# Side-chain replacements in a nanobody against a hemerythrin-like protein

The target was a hemerythrin-like domain-containing protein from Sulfurimonadaceae, possibly a single domain of it.

Target sequence: MIDFAQLPKVAYEEMNQVHAEEVELLNRLEVLLSVPAVDSDAVDAVLEEMMVHTRGHFGNEERLMREVGFPAYPMHQGEHARALNEMQFVIADWRNRLDKVALRSYFLETIPAWLHQHIATMDTMTARFICMHKGC

Starting nanobody (VHH): QVKLQESGGGLVQPGESLTLSCAVSVRISDLMMIGWYRQAPGKQREMVASIFPGGLLYYLDSVKGRFTVSRDNTKNTVKLQMNSLKPEDTAIYYCNAVKAGEYELADYWGQGTQVTVSS

Here is the predicted structure of the unmutated complex.
Amino acid sequence: MIDFAQLPKVAYEEMNQVHAEEVELLNRLEVLLSVPAVDSDAVDAVLEEMMVHTRGHFGNEERLMREVGFPAYPMHQGEHARALNEMQFVIADWRNRLDKVALRSYFLETIPAWLHQHIATMDTMTARFICMHKGC
Amino acid sequence: QVKLQESGGGLVQPGESLTLSCAVSVRISDLMMIGWYRQAPGKQREMVASIFPGGLLYYLDSVKGRFTVSRDNTKNTVKLQMNSLKPEDTAIYYCNAVKAGEYELADYWGQGTQVTVSS
Repeated sequence: MIDFAQLPKVAYEEMNQVHAEEVELLNRLEVLLSVPAVDSDAVDAVLEEMMVHTRGHFGNEERLMREVGFPAYPMHQGEHARALNEMQFVIADWRNRLDKVALRSYFLETIPAWLHQHIATMDTMTARFICMHKGC
Repeated sequence: QVKLQESGGGLVQPGESLTLSCAVSVRISDLMMIGWYRQAPGKQREMVASIFPGGLLYYLDSVKGRFTVSRDNTKNTVKLQMNSLKPEDTAIYYCNAVKAGEYELADYWGQGTQVTVSS
């Protein structure tokens, strides 16, 4: 189980709530992948929910960055685009190959590590700048 | 560990200019942000001018057109050119750098340099 309490918190509370929701989705995926005979339809449903949630989350952060004129918006948006493209590729590979070991490695090892680093660096800087303009 | 040392502060009359300099102990290109904050007596510290990755700049509205932030990667310094100085620009000016580690964001601050614009 991925522990939400171990993710950094940022100054803009709405982002913290969304990050908690991402961890819950990752934990649901972990349960589905922990059985010998994986229910691929149930896995696909959680992966679709994760993609919808992630696109919404990144889009909202990018909107906030534009609203406040965040100077590092291109760098932050670029990392969002890179991560989304990578997730889409891994999901497509899973749907073609049903390789649960590769899917588990990506979503339960690579993504949690990326999420921690992204929140601790880019989201932290972004949240500070948002709060400078909007108050927190 | 990033070390920052400011210089160039002083006492000036309104309308005069000053150049602040900040010596940086790491490559400036390795930083997520570097720039200048100021703090006047009894007020909150505020971001004045900063350089973000890709050379993208921030300026506080009250200093736009008067202040210019720049970097010299050869000398590893960041400068703040302050023109048309006003009494309300009186403050301690701090160099600030933000470095992104693998799993952390760290702020570094200089000791500050006093800028006083006589009223």

All structures and binding outcomes here were computed, and none was measured. Numbering is sequential along each chain and follows no antibody scheme.

The starting design lay across a helical surface and an adjoining loop. From CDR2, Phe52, Pro53 and Leu56 covered the target's Pro71, Ala72, Pro74 and Met75, while Tyr58 reached Phe129 and Met132, the latter shared with framework Met47. The binder's Met32 (CDR1) and Val98 (CDR3) both met target Met125. Further along CDR3, Ala100, Tyr103 and Leu105 rested on target residues between His116 and Met125, and Asp107 formed a salt bridge with Arg128.

Each design was made from the running best, initially this one, and compared with it. All replacements were in the binder.

## F52T

F52T in CDR2 was expected to lower affinity sharply. Phe52 had rested on Pro71 and Ala72 in the target's loop, and with threonine the complex could not be modelled reliably. A short, polar side chain probably could not cover this nonpolar patch as a ring did. Phe52 was kept.

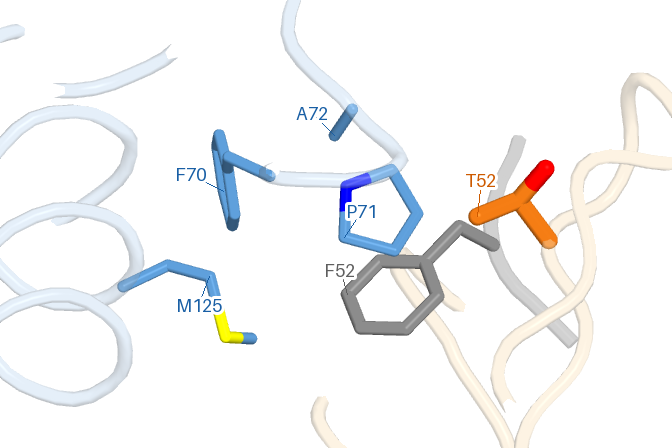
F52T overlaid on the earlier pose near Phe70, Pro71, Ala72 and Met125, with the old side chain gray, the new one orange and target residues blue. Only one of the repeated predictions is pictured each time, with dashes for its possible hydrogen bonds; a bond that most other predictions lack is treated as absent in the text.

## L105I and D107N

With L105I and D107N in CDR3, the binder was predicted to hold the target far less firmly. Leu105 had lain against the target's Thr121, Thr124 and Met125, and Asp107 had paired with Arg128. No dependable placement emerged. Isoleucine branches closer to the backbone and asparagine lacks the charge, so either could have been responsible. Neither was retained.

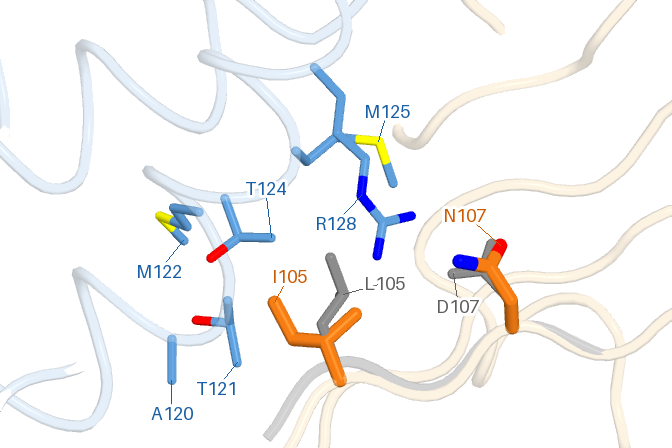
L105I and D107N overlaid on the earlier pose, near target Thr121, Thr124, Met125 and Arg128.

## P53V and D107Y

Once P53V in CDR2 and D107Y in CDR3 were made, predicted recognition deteriorated severely. Pro53 had touched target Met75, and Asp107 had bridged to Arg128. The binder's new position was uncertain. The pair removed both a backbone constraint and a negative charge, and this design could not separate those effects. Both replacements were dropped.

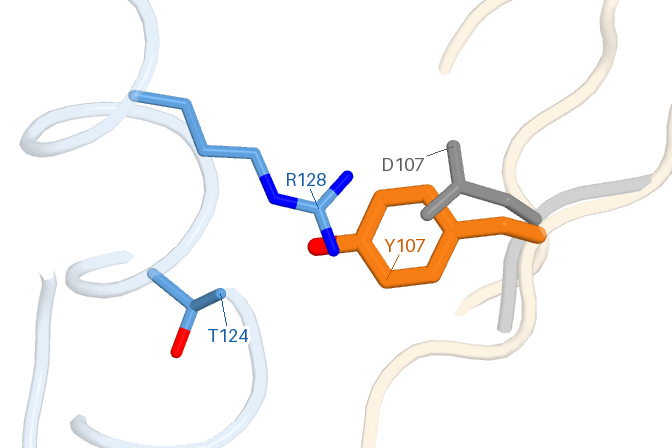
D107Y overlaid on the earlier pose beside target Thr124 and Arg128.

## Y103D

Carrying Y103D in CDR3, the nanobody was predicted to bind about as well as the running best. Tyr103 had leaned on the target's His116 and Gln117. Aspartate gave up Gln117 but stayed against His116 and hydrogen-bonded to it. The polar contact may have offset the lost ring, or the position may have contributed little. Tyr103 remained.

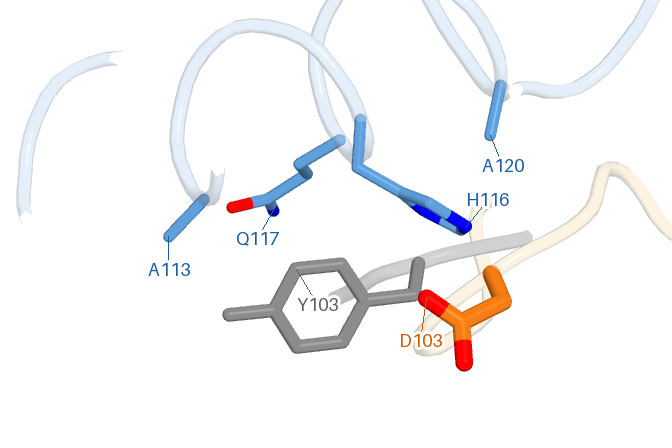
Y103D with target Ala113, His116, Gln117 and Ala120.

## L105F

L105F in CDR3 was expected to cost a great deal of affinity. Leucine had fitted against the target's Thr121, Thr124 and Met125, whereas phenylalanine gave no trustworthy arrangement. Both are hydrophobic, which suggested that shape mattered here and that a rigid ring fitted the helix poorly. Leu105 stayed.

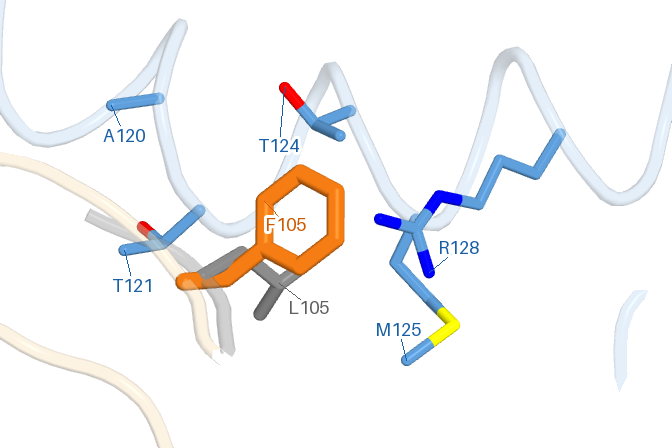
L105F overlaid on the earlier pose among target Thr121, Thr124, Met125 and Arg128.

## D107Y

With D107Y alone, the modelled binder held the target much less firmly. This CDR3 replacement exchanged the salt-bridge partner of target Arg128 for a bulky neutral ring, and the binding mode became uncertain. Lost charge or added bulk could explain that. The earlier pairing therefore need not have depended on P53V for its outcome. Asp107 was kept.

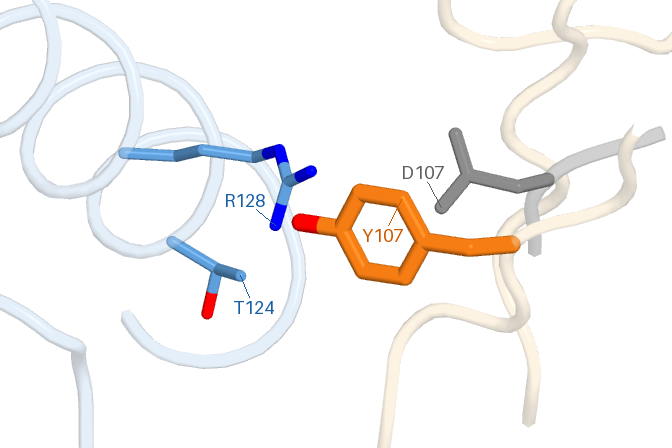
D107Y beside target Thr124 and Arg128.

## L56F and V98W

After L56F in CDR2 and V98W in CDR3, computed recognition fell steeply. Leu56 had touched the target's Pro71 and Pro74, and Val98 had touched Met125. The enlarged side chains yielded no reliable complex. Crowding was plausible at either site, but could not be assigned to one. Neither replacement was carried forward.

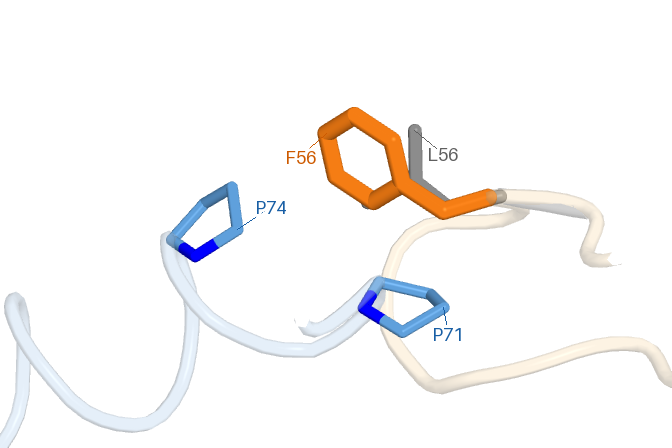
L56F overlaid on the earlier pose next to target Pro71 and Pro74.

## M32V and G101H

Carrying M32V in CDR1 and G101H in CDR3, the design was predicted to be a far weaker binder than the running best. Met32 had reached target Met125, while Gly101 had only grazed Gln117 and Thr121. The prediction did not settle on a convincing placement. Valine may have been too short, or histidine may have hindered a backbone shape open to glycine. Both were discarded.

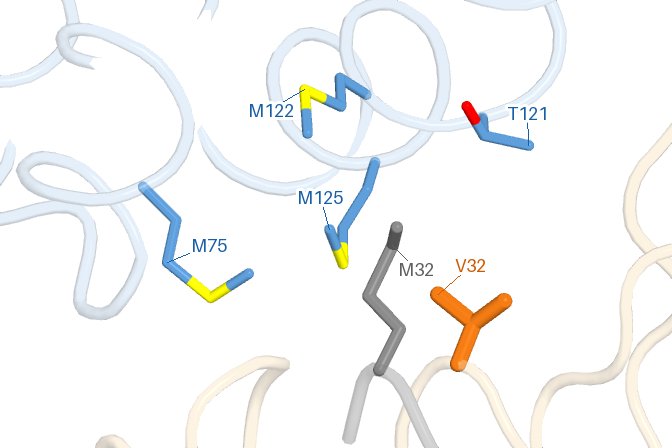
M32V with target Met75, Thr121, Met122 and Met125.

## F52W and E104G

F52W in CDR2 together with E104G in CDR3 was expected to raise affinity. Trp52 kept phenylalanine's contacts with the target's Pro71 and Ala72 and added Phe70, Met125 and Phe129, spanning loop and helix. Gly104, like the glutamate before it, only brushed Ala120 and Thr121. Elsewhere, the backbone of binder Gly101 gained a hydrogen bond to Gln117, and Tyr103 lost contact with His116.

The broader nonpolar coverage of the indole ring was an appealing explanation, but glycine may also have let CDR3 settle differently, and neither replacement was tried alone. This design became the running best, carrying both forward.

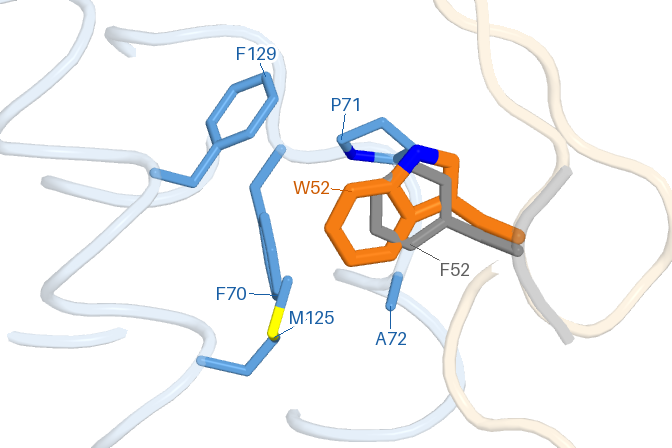
F52W among target Phe70, Pro71, Ala72, Met125 and Phe129.

## A100V and G101D

With A100V and G101D in CDR3, the binder held the target about as firmly in the prediction. Val100 touched target Thr121 as alanine had. Asp101 lost the backbone hydrogen bond to Gln117 and only skimmed that residue, while binder Met32 lost a contact it had with Thr121. The site seemed to tolerate these modest changes, and the running best stood.

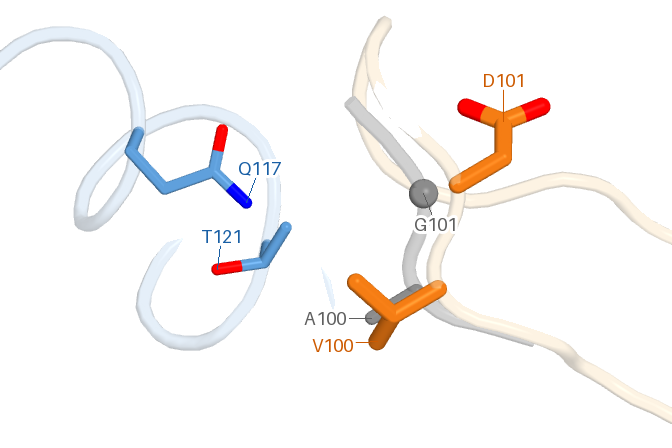
A100V and G101D beside target Gln117 and Thr121.

## D107N

When D107N was made alone in CDR3, predicted recognition deteriorated greatly. Aspartate had been bridging to target Arg128, and asparagine gave no credible complex. Because the two side chains are nearly the same size, this pointed to the negative charge as the feature that mattered, an inference that also fitted the tyrosine result. Asp107 remained.

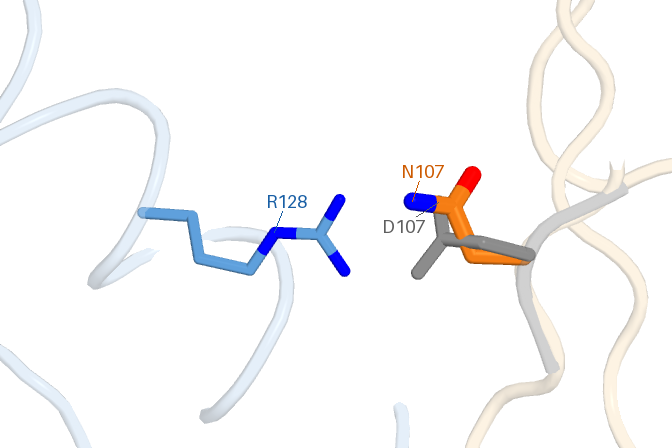
D107N overlaid on the earlier pose opposite target Arg128.

## G101R

Carrying G101R in CDR3, the nanobody was expected to be no different a binder from the running best. Arg101 kept glycine's backbone hydrogen bond to target Gln117, and its side chain added no contact. Since aspartate had been tolerated too, side chains here probably pointed toward solvent. That also made M32V the likelier, though unproven, cause of the loss seen with G101H. Gly101 was kept.

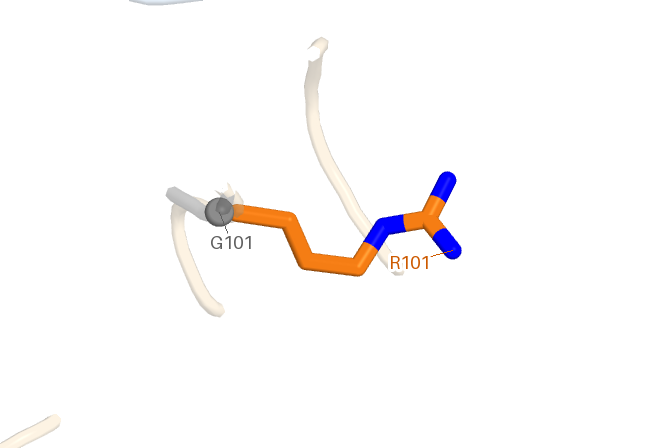
G101R, with no target residue close enough to be drawn.

## L105T

L105T in CDR3 was expected to lower affinity substantially. Where leucine had covered the target's Thr121, Thr124 and Met125, threonine made only glancing contact with Ala120 and Thr124. Binder Ala100 also came away from Thr121. Threonine was apparently too short and polar to fill the space. Taken with phenylalanine, this suggested a close match to leucine's size and shape, and Leu105 stayed.

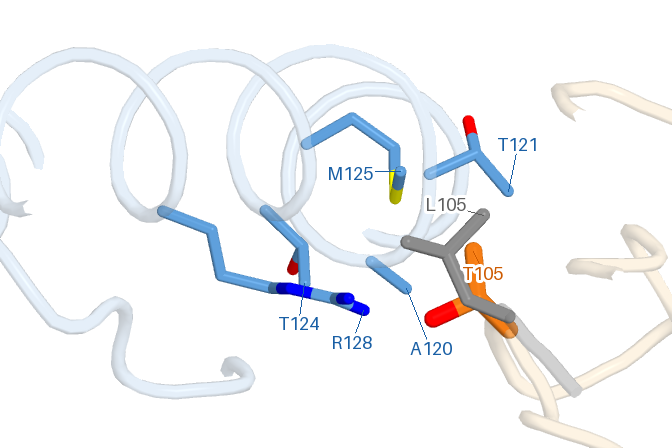
L105T among target Ala120, Thr121, Thr124, Met125 and Arg128.

## M32W and W52T

With M32W in CDR1 and W52T in CDR2, the predicted hold on the target was far weaker. Met32 had lain on the target's Thr121 and Met125, and Trp52 had stretched from the Phe70–Ala72 loop to Met125 and Phe129. The variant could not be placed with confidence. A new ring at 32 evidently did not make up for removing the one at 52, though its own effect was unresolved. Neither replacement was adopted.

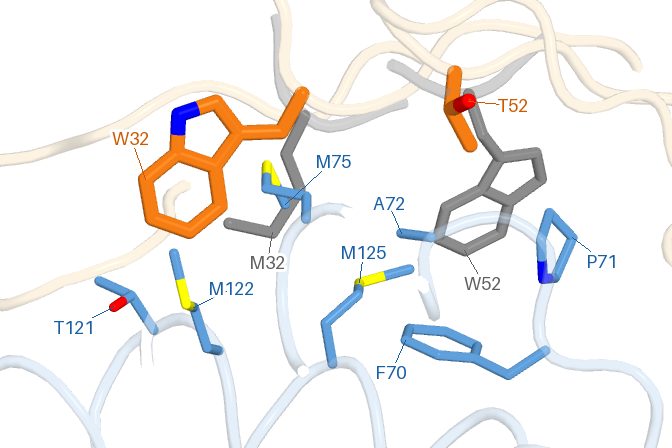
M32W and W52T overlaid on the earlier pose, near target Phe70, Pro71, Ala72, Thr121 and Met125.

## P53R

Once P53R was made in CDR2, computed recognition deteriorated, though less drastically. Arginine still touched target Met75, as proline had, but binder Tyr58 lost its contact with Met132. Removing proline's constraint may have shifted the loop, and a charged side chain was perhaps a poorer neighbor for methionine. Pro53 was retained.

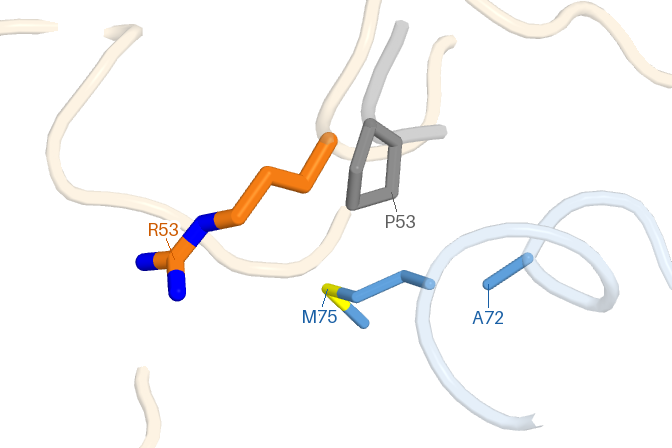
P53R beside target Ala72 and Met75.

## W52T

Carrying W52T alone, the design was predicted to be a much weaker binder than the running best. The CDR2 tryptophan had contacted the target's Phe70, Pro71, Ala72, Met125 and Phe129, and threonine again left the complex poorly defined. Having now displaced both phenylalanine and tryptophan with the same result, it strengthened the case that this patch needed a large nonpolar face. Trp52 stayed.

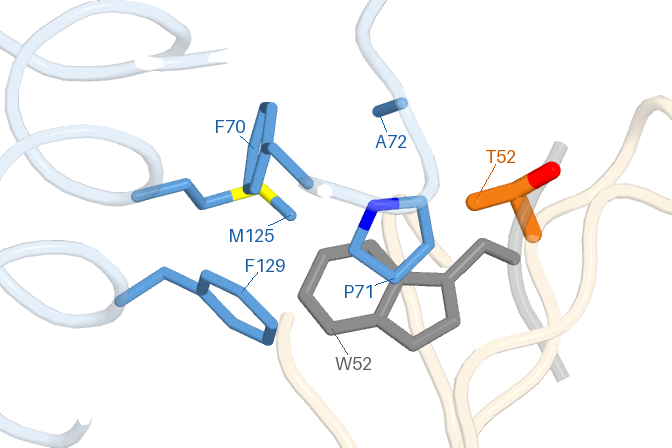
W52T with target Phe70, Pro71, Ala72, Met125 and Phe129.

## V98L

V98L in CDR3 was expected to reduce affinity severely. Leucine still touched target Met125, as valine had, but other binder contacts disappeared: Met32 and Ala100 left Thr121, and Tyr58 left Met132. The longer side chain probably propped the surfaces apart, a reading consistent with the earlier design containing V98W. Val98 was kept.

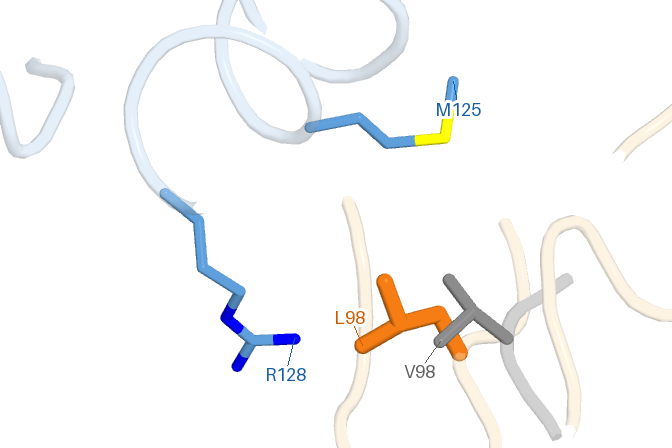
V98L next to target Met125 and Arg128.

## L56G

With L56G in CDR2, the binder was predicted to hold the target more firmly. Leucine had rested on the target's Pro71 and Pro74, whereas glycine only grazed Pro71. Binder Met32 gained contact with Met122, and Gly101 lost its backbone hydrogen bond to Gln117. These contacts did not clearly explain the gain. Less bulk or a freer backbone may have let the nanobody seat better. This design became the running best.

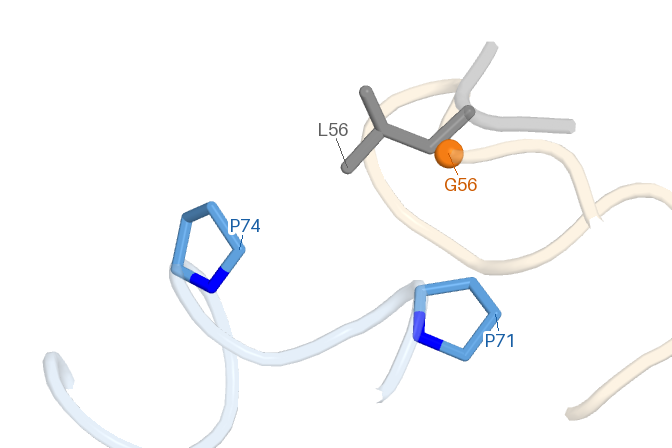
L56G beside target Pro71 and Pro74.

## The final design and what the target favored

The best design overall carried F52W, L56G and E104G. It was predicted to bind far better than the starting design, and its interface was modelled with confidence.

Final sequence: QVKLQESGGGLVQPGESLTLSCAVSVRISDLMMIGWYRQAPGKQREMVASIWPGGGLYYLDSVKGRFTVSRDNTKNTVKLQMNSLKPEDTAIYYCNAVKAGEYGLADYWGQGTQVTVSS

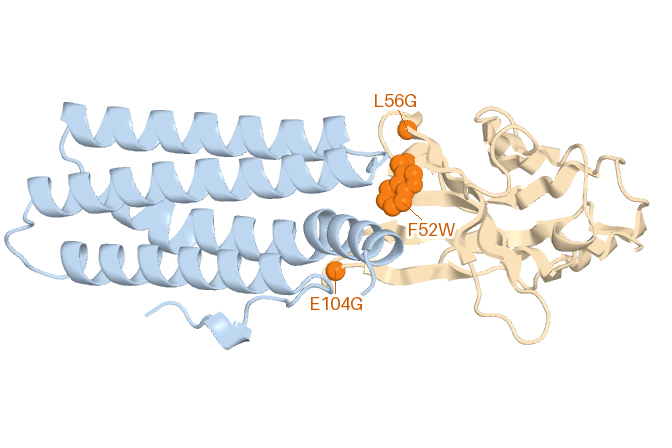
The whole final complex, with the target pale blue, the binder pale orange and side chains that differ from the start as orange spheres.

The predictions favored a closely fitted nonpolar interface around target Met125, supported by a salt bridge. In the binder, that meant a large aromatic at 52, with tryptophan linking the Phe70–Ala72 loop to Met125 and Phe129. It also meant leucine at 105 against Thr121, Thr124 and Met125, compact valine at 98, and negatively charged aspartate at 107 facing Arg128.

Around these, proline was preferred to arginine at 53, and glycine to leucine at 56. Binder Met32 lay on Thr121, Met122 and Met125, but was only ever replaced alongside another residue. Met47 and Tyr58 covered Met132, with Tyr58 also on Phe129, and neither was varied. Positions 100, 101 and 103 accepted some replacements without predicted gain, and the contribution of Gly104 was never isolated.

The predictions argued against shrinking 52 to threonine, neutralizing 107, enlarging 98, or putting a ring or a short polar residue at 105. Extra hydrophobic bulk was favored only in the design where it reached additional target surface.